Side-chain changes in an antibody Fv modelled against a GNAT acetyltransferase

The target is a GNAT family acetyltransferase from Lachnospiraceae, possibly one domain of a larger protein. The site spans a helical face, neighboring strands rich in aromatic residues and several loops, two of them notably acidic. All complexes described here are computer models, and the outcomes are predicted from them rather than measured.

Target sequence: MNEIGEKETDEELLKGLISRINIADANEDVSFDVIWKDNHAAGFAFYSVDGGIKGVIPPGYGYIMEFYVEETWRRKGIGTDCVRRICERLKKVGCENIYLTSVPGSEEFWKNCGFTSTDLLDPDNGLHIWIRNI

Starting Fv: VH: QVQLQQSGAELMKPGASVKISCKATGYRLLLYSFEWVKQRPGHGLEWIGEILPATGETHYNEKFKGKATFTADKSSNTAYMQLSSLTSEDSAVYYCARRTILIELQQRYWGQGTSVTVSS VL: DIKMTQSPSSMYASLGERVTITCKASQDVGVYLNWFQQKPGKSPKTLIYRTSTLFDGVPSRFSGSGSGQDYSLTISSLEYEDMGIYYCLQSYKSPYTFGSGTKLEIK

The predicted pose of the binder on its target:
């Protein structure tokens, strides 16, 4: 799995990045950031001020849709620092809470970033919702 | 509980055009691509292409360029596929599917299918 | 285009039997391998995405595995409702392509 980024530097990876950029360009509340370290693209983050999930999440929460750090850059604090910066940006624009859904295997990372698992489920993907007050 | 509802069966003459709709329930319309799939008896499943309503981006299987045209209505969460210059080879069941664009959550929900029959 | 070769094309198995269906890609598709079940007259139903992640509501007797070019769908203990046609799909490179299907019948 550690070579996924190298295998995905092809046409499909570029297509996916373009789509995310275009979504962010078309929607003021959506951001797509490349994570840079020492002139290398170490990852990306896709996040928004969210409209909510009826009956589950009120409007106005921050929402981290995707967060990825390349394996060679993991466990050096880069991920935690970037999440902190995302939280600061979302707080600056008025969010008091941020939510996400954690894929299996990422739970400790999000816990270390100050997120807490809830009993709420995201109806679109069936995963547990994690929340952080900021 | 994501559900996709497709338009009803179509009986068409050769040379005509038909437009099939696919309406999805759900949230986060910005994150979803609508895919179209063709199934003829004995031919399995063929991916026709996709449209991302948030941006209008389309990607077509080259085999279907000129045959299929995708559009979407973001406000009604509905995708459309038009098939032009119909022949008997276009007689099939056509499915739509909704796919998230997020790399780790590429789940698909399927519509019930729309039968298109082209008769001479 | 990436060719997806499914094996077997059809099979018979007994209730409670462990069933394995394979899918071979003509090139490395990484984690972008999906499994669907289709019953007669019905639309496909997602079973597994990202090679091994169970779709919501799919029974735990289903599992997926593989990497690179070789992938498998396993049913640990076959039940009557598992009859149907199974398809793999690679979503690594456009155009996305399905395997030709495996028809599973109970003997």
């Amino acid at each position: 799995m550690n070579e996924i980024g190298e295998k995905e530097t092809d046409e499909e990876l570029l297509k996916g990045l373009i789509s995310r950029i275009n979504i962010a360009d078309a929607n003021e509340d959506v951001s797509f950031d490349v994570i840079w370290k020492d002139n290398h693209a170490a990852g990306f983050a896709f996040y928004s001020v969210d409209g909510g999930i009826k009956g589950v999440i009120p409007p106005g929460y921050g929402y981290i849709m995707e967060f990825y750090v390349e394996e060679t850059w993991r466990r050096k604090g880069i991920g935690t620092d970037c999440v902190r910066r995302i939280c600061e940006r979302l707080k600056k624009v008025g969010c008091e809470n941020i939510y996400l859904t954690s894929v299996p295997g990422s739970e400790e990372f999000w816990k270390n970033c100050g997120f807490t698992s809830t009993d709420l489920l995201d109806p679109d993907n069936g995963l547990h919702i994690w929340i952080r007050n900021i | 509980q994501v559900q996709l509802q497709q338009s009803g069966a179509e009986l068409m003459k050769p040379g005509a055009s038909v437009k099939i709709s696919c309406k999805a329930t759900g949230y986060r319309l910005l994150l979803y691509s609508f895919e179209w799939v063709k199934q003829r008896p004995g031919h399995g499943l063929e991916w026709i292409g996709e449209i991302l309503p948030a941006t209008g981006e389309t990607h077509y299987n080259e085999k279907f360029k000129g045959k299929a045209t995708f559009t979407a209505d973001k406000s009604s969460n509905t995708a459309y596929m038009q098939l032009s210059s119909l022949t008997s080879e276009d007689s099939a069941v056509y499915y739509c599917a909704r796919r998230t664009i997020l790399i780790e959550l590429q789940q698909r929900y399927w519509g019930q299918g729309t039968s298109v029959t082209v008769s001479s | 285009d990436i060719k997806m070769t499914q094996s077997p094309s059809s099979m018979y198995a007994s209730l409670g039997e462990r069933v394995t269906i394979t899918c071979k890609a003509s090139q490395d598709v990484g984690v972008y391998l999906n499994w669907f079940q289709q019953k007669p007259g019905k639309s496909p139903k997602t079973l597994i995405y990202r090679t091994s992640t169970l779709f919501d509501g799919v029974p735990s007797r289903f599992s997926g595995s593989g990497s690179g070019q070789d992938y498998s769908l396993t049913i640990s203990s076959l039940e009557y409702e598992d009859m149907g046609i199974y398809y793999c799909l690679q979503s690594y490179k456009s155009p996305y392509t399905f395997g030709s299907g495996t028809k599973l019948e109970i003997k």

Numbering is sequential along each chain. H: and L: mark heavy- and light-chain residues, and target residues carry no prefix. Each round modifies, and is compared with, the parent, the best design so far.

Round 1 tests H:L31→I in CDR-H1, where leucine rests on the strand residues F46 and M65. The variant scores above the start and becomes the parent. Isoleucine keeps the M65 contact, while H:Q107 and H:Y109 gain hydrogen bonds to the backbone of D124 and P123, and H:R28 and H:E57 each lose one. The β-branched side chain may seat the loop better while remaining hydrophobic.

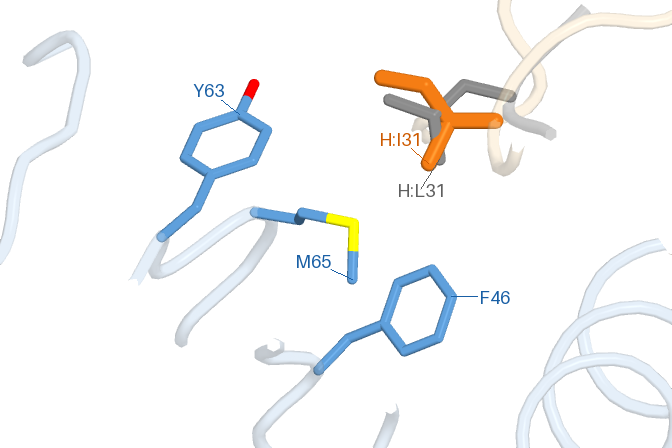
H:L31→I near F46, Y63 and M65, with the old side chain gray, the new one orange and target residues blue. Only one of the repeated predictions is pictured each time, with dashes for its possible hydrogen bonds; a bond that most other predictions lack is treated as absent in the text.

Round 2 combines H:Y27→N + H:R99→K. The tyrosine lies against G51 and G52, and the CDR-H3 arginine pairs with E12 but sits near the like-charged K15. The pair is predicted to stabilize the complex and is carried forward. Asparagine hydrogen-bonds to the G52 backbone, and lysine keeps the salt bridge without crowding K15. A small polar group suits the exposed backbone of a glycine loop, but either change could be responsible.

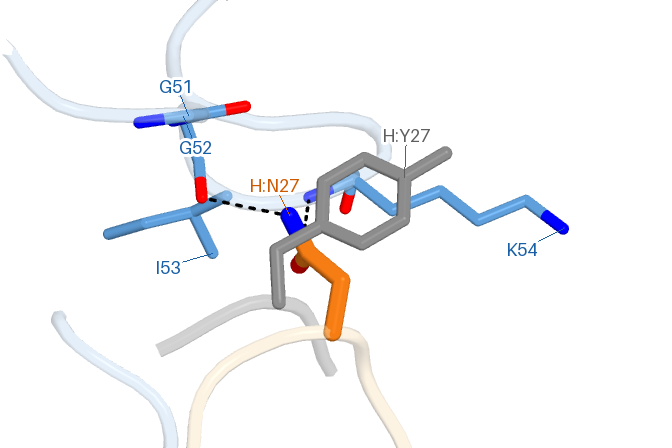
H:Y27→N beside G51, G52, I53 and K54.

In round 3, H:Q106→N shortens a CDR-H3 residue that only grazes E12. The change is predicted to be harmless, with no gain, so the parent stays. Asparagine has no lasting target contact, suggesting that little was at stake.

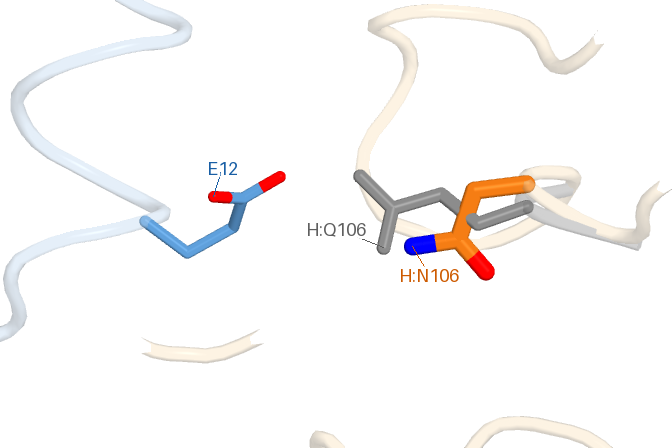
H:Q106→N near E12.

Round 4 makes H:R28→K. This CDR-H1 arginine leans on I53, hydrogen-bonds to Y63 and forms salt bridges with both D122 and D124. The variant is expected to be a weaker binder and is dropped. Lysine turns toward D50, G52 and Y99, abandoning both aspartates. Charge alone seems insufficient, probably because the broad guanidinium group can engage two carboxylates at once.

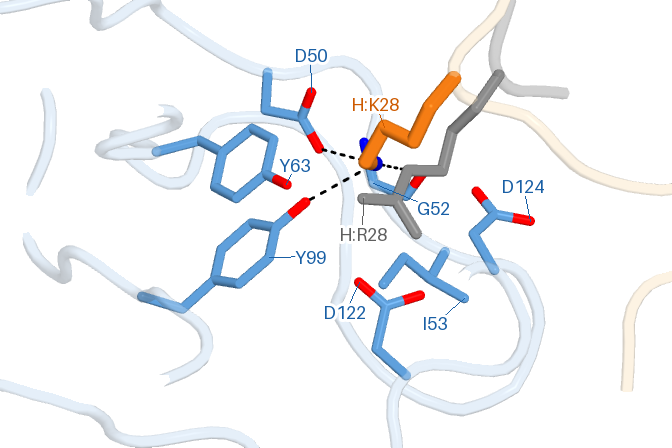
H:R28→K among D50, G52, I53, Y63, Y99, D122 and D124.

Round 5 introduces H:L52→I in CDR-H2, where leucine only brushes the helix residues S19 and I23. The design scores far below the parent. Isoleucine touches the helix just as lightly, but H:E50 loses its salt bridge to K15 and H:E57 its packing on S19. The direct contacts do not explain the drop; leucine's shape may help position the loop.

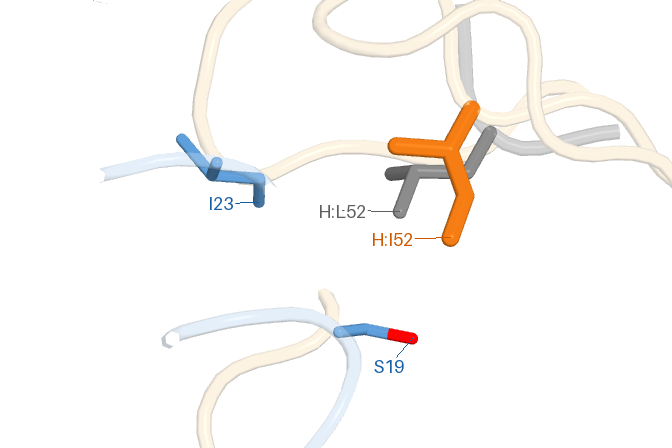
H:L52→I facing S19 and I23.

Round 6 tries L:Y32→H, replacing a CDR-L1 tyrosine that hydrogen-bonds to D10 and lies against D10 and E12. The result is level with the parent, which is retained. Histidine preserves the hydrogen bond and the E12 contact, so a smaller polar ring appears to serve equally well.

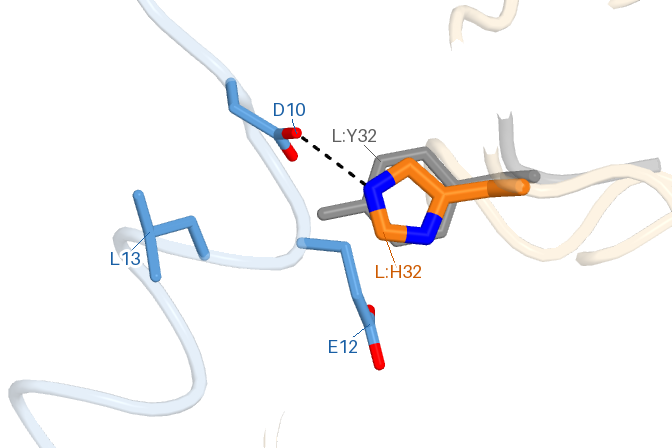
L:Y32→H with D10, E12 and L13.

Round 7 restores two starting residues, H:N27→Y + H:I31→L. In the parent, asparagine bonds to the G52 backbone and isoleucine contacts F46 and M65. The reversal is predicted to be harmful and is discarded. Leucine covers the same two residues, while tyrosine gives up the G52 bond and reaches D124 through its backbone. Since H:K99 is still present, it cannot by itself account for the earlier gains.

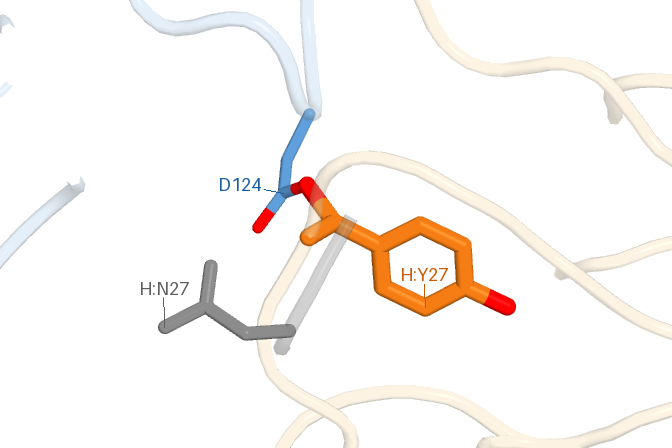
H:N27→Y near D124, with the old binder laid onto the new pose.

Round 8 pairs H:Q107→S + L:K93→I. The glutamine skims D124 and N125, and the CDR-L3 lysine rests on E11. Predicted binding is essentially unchanged, and neither change is kept. Serine settles against D124 and isoleucine against E11. The lysine made no salt bridge, which may be why its charge seems dispensable.

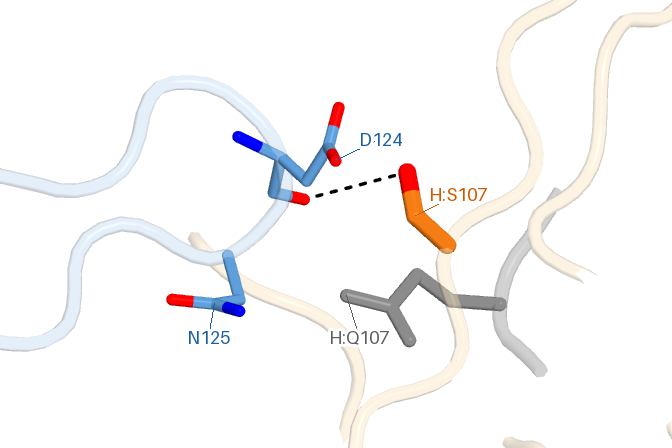
H:Q107→S next to D124 and N125.

In round 9, H:I103→L alters a CDR-H3 residue that contacts L13 and F44 and bonds to E66 through its backbone. The variant scores on a par with the parent and is set aside. Leucine loses the side-chain contacts but keeps the backbone bond, plausibly the more important interaction.

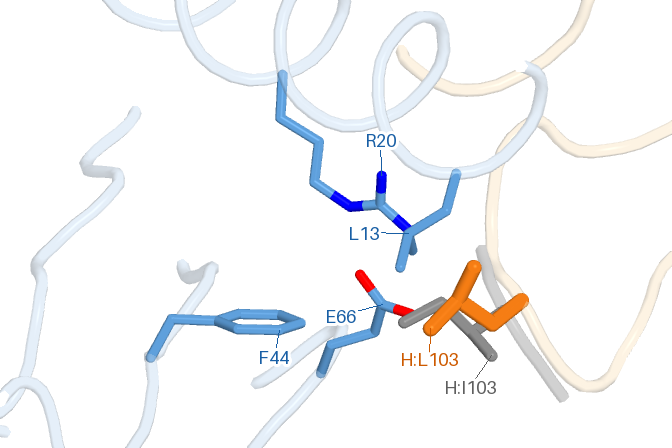
H:I103→L among L13, R20, F44 and E66.

Round 10 places a ring at the leucine bordering S19 and I23, H:L52→F. This is predicted to destabilize the complex severely. Phenylalanine makes only slight contact with S19, and H:E57 loses its hydrogen bond to that serine. With both an isomer and a larger residue faring badly, the position likely depends on leucine's particular shape.

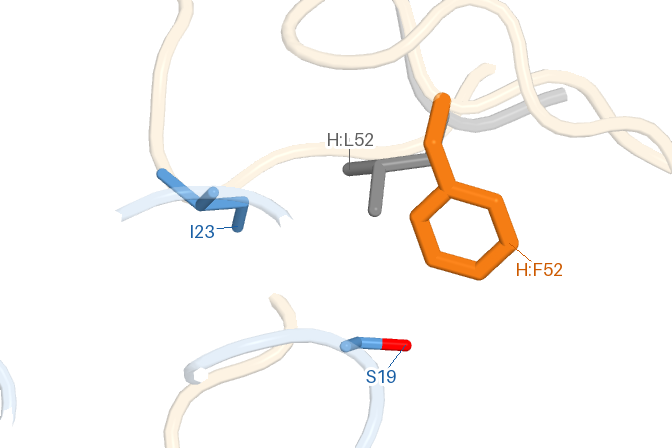
H:L52→F facing S19 and I23.

Round 11 tests L:Y32→F + L:Y92→D. L:Y32 engages D10 and E12, while L:Y92 lies on D10 and hydrogen-bonds to the backbone of T9 and E12. The variant is expected to be a much weaker binder and is rejected. Phenylalanine shifts to E8, and aspartate retains only glancing contacts. A carboxylate beside this acidic stretch is a likely cause, although the two changes are not separated.

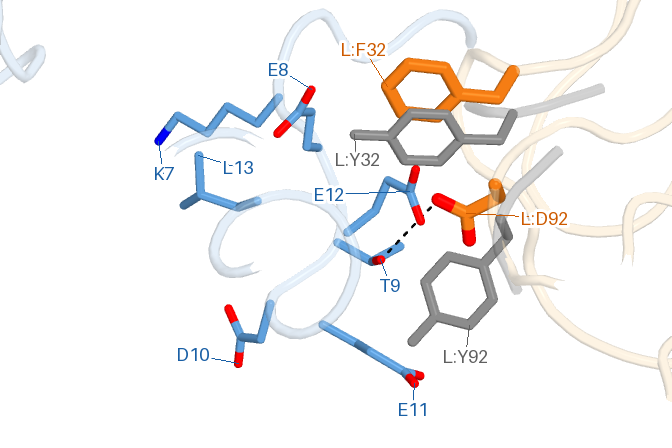
L:Y32→F + L:Y92→D along target residues K7 to L13.

Round 12 makes H:T55→L + H:L105→N. The CDR-H2 threonine sits on N22 and I23, and the CDR-H3 leucine on V103. Together they score well below the parent, which stays. The new leucine keeps both helix contacts, whereas asparagine leaves V103 and scarcely reaches N125 and L127. Losing that hydrophobic pairing may be the cost, though a poor fit at H:55 is also possible.

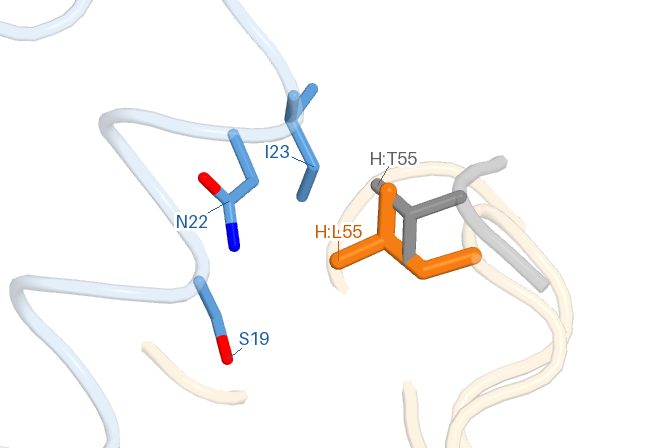
H:T55→L beside S19, N22 and I23.

Round 13 joins H:L30→F + H:Y32→V + L:Y32→F. H:L30 touches I23, V30 and M65, H:Y32 hydrogen-bonds to D124, and L:Y32 does so to D10. The combination is predicted to be helpful and becomes the parent. H:F30 spreads over I23, N27 and V30, while neither residue 32 holds a steady contact. Broader coverage of a largely nonpolar patch may outweigh the two lost hydrogen bonds, but no change is isolated. That L:Y32→F is tolerated here points toward L:Y92→D as the problem in round 11.

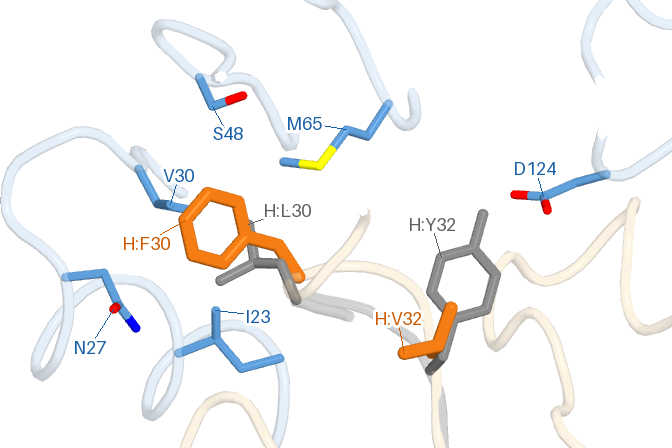
H:L30→F + H:Y32→V with I23, N27, V30, S48, M65 and D124.

Round 14 applies H:T55→I + L:D56→Y + L:Y96→F. The threonine contacts N22 and I23, the CDR-L2 aspartate lies on N125 and G126, and the CDR-L3 tyrosine hydrogen-bonds to E12. The set is predicted to be neutral and is not adopted. All three replacements keep their packing partners, though the bond to E12 disappears. These positions seem permissive, unless gains and losses cancel.

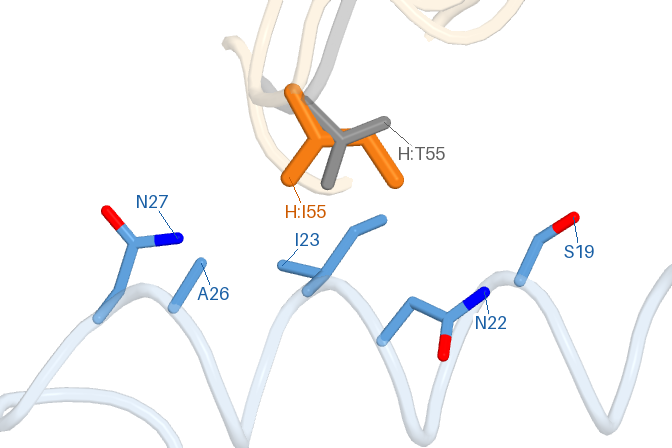
H:T55→I beside S19, N22, I23, A26 and N27.

Round 15 tests H:I101→L at a CDR-H3 residue whose backbone hydrogen-bonds to R20. The change is predicted to be strongly harmful. The bond survives, while H:E57 slips off S19 and L:D56 off N125. Local contacts give no clear explanation; β-branching may help hold the loop's conformation.

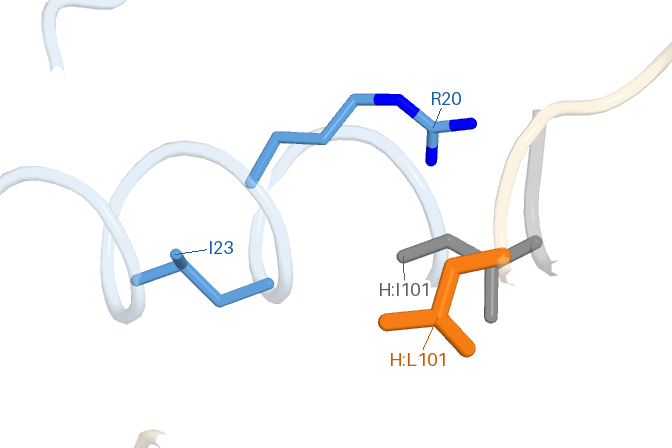
H:I101→L near R20 and I23.

The best design is therefore that of round 13, which scores far above the start and has a confidently predicted interface. It carries H:Y27→N + H:L30→F + H:L31→I + H:Y32→V + H:R99→K + L:Y32→F.

Final Fv: VH: QVQLQQSGAELMKPGASVKISCKATGNRLFIVSFEWVKQRPGHGLEWIGEILPATGETHYNEKFKGKATFTADKSSNTAYMQLSSLTSEDSAVYYCARKTILIELQQRYWGQGTSVTVSS VL: DIKMTQSPSSMYASLGERVTITCKASQDVGVFLNWFQQKPGKSPKTLIYRTSTLFDGVPSRFSGSGSGQDYSLTISSLEYEDMGIYYCLQSYKSPYTFGSGTKLEIK

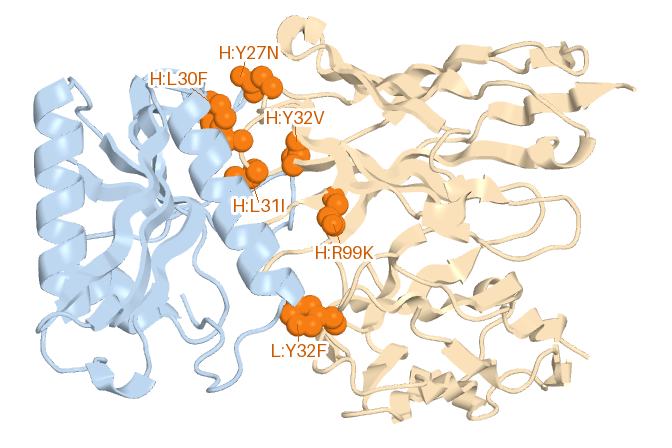
The final complex, with the target pale blue, the binder pale orange and side chains that differ from the start as orange spheres.

For this target, the predictions favor an interface carried mainly by the heavy chain. Arginine at H:28 bridges D122 and D124, with H:R98, H:Q107 and H:Y109 also engaging that loop. Hydrophobic residues cover the nonpolar surfaces: H:F30 on I23 and V30, H:I31 and H:L102 on M65, and H:L105 on V103. A small polar residue at H:27 suits the G52 backbone, and tyrosine at L:92 suits the acidic stretch around D10. Support for H:27, H:30, H:105 and L:92 comes only from combined changes.

The predictions also favor keeping leucine at H:52 and isoleucine at H:101, where even isomeric swaps are costly despite sparse contacts. H:103, H:106 and L:32 accept conservative replacements. Best avoided are lysine at H:28 and, more tentatively, a negative charge at L:92 or a polar residue at H:105.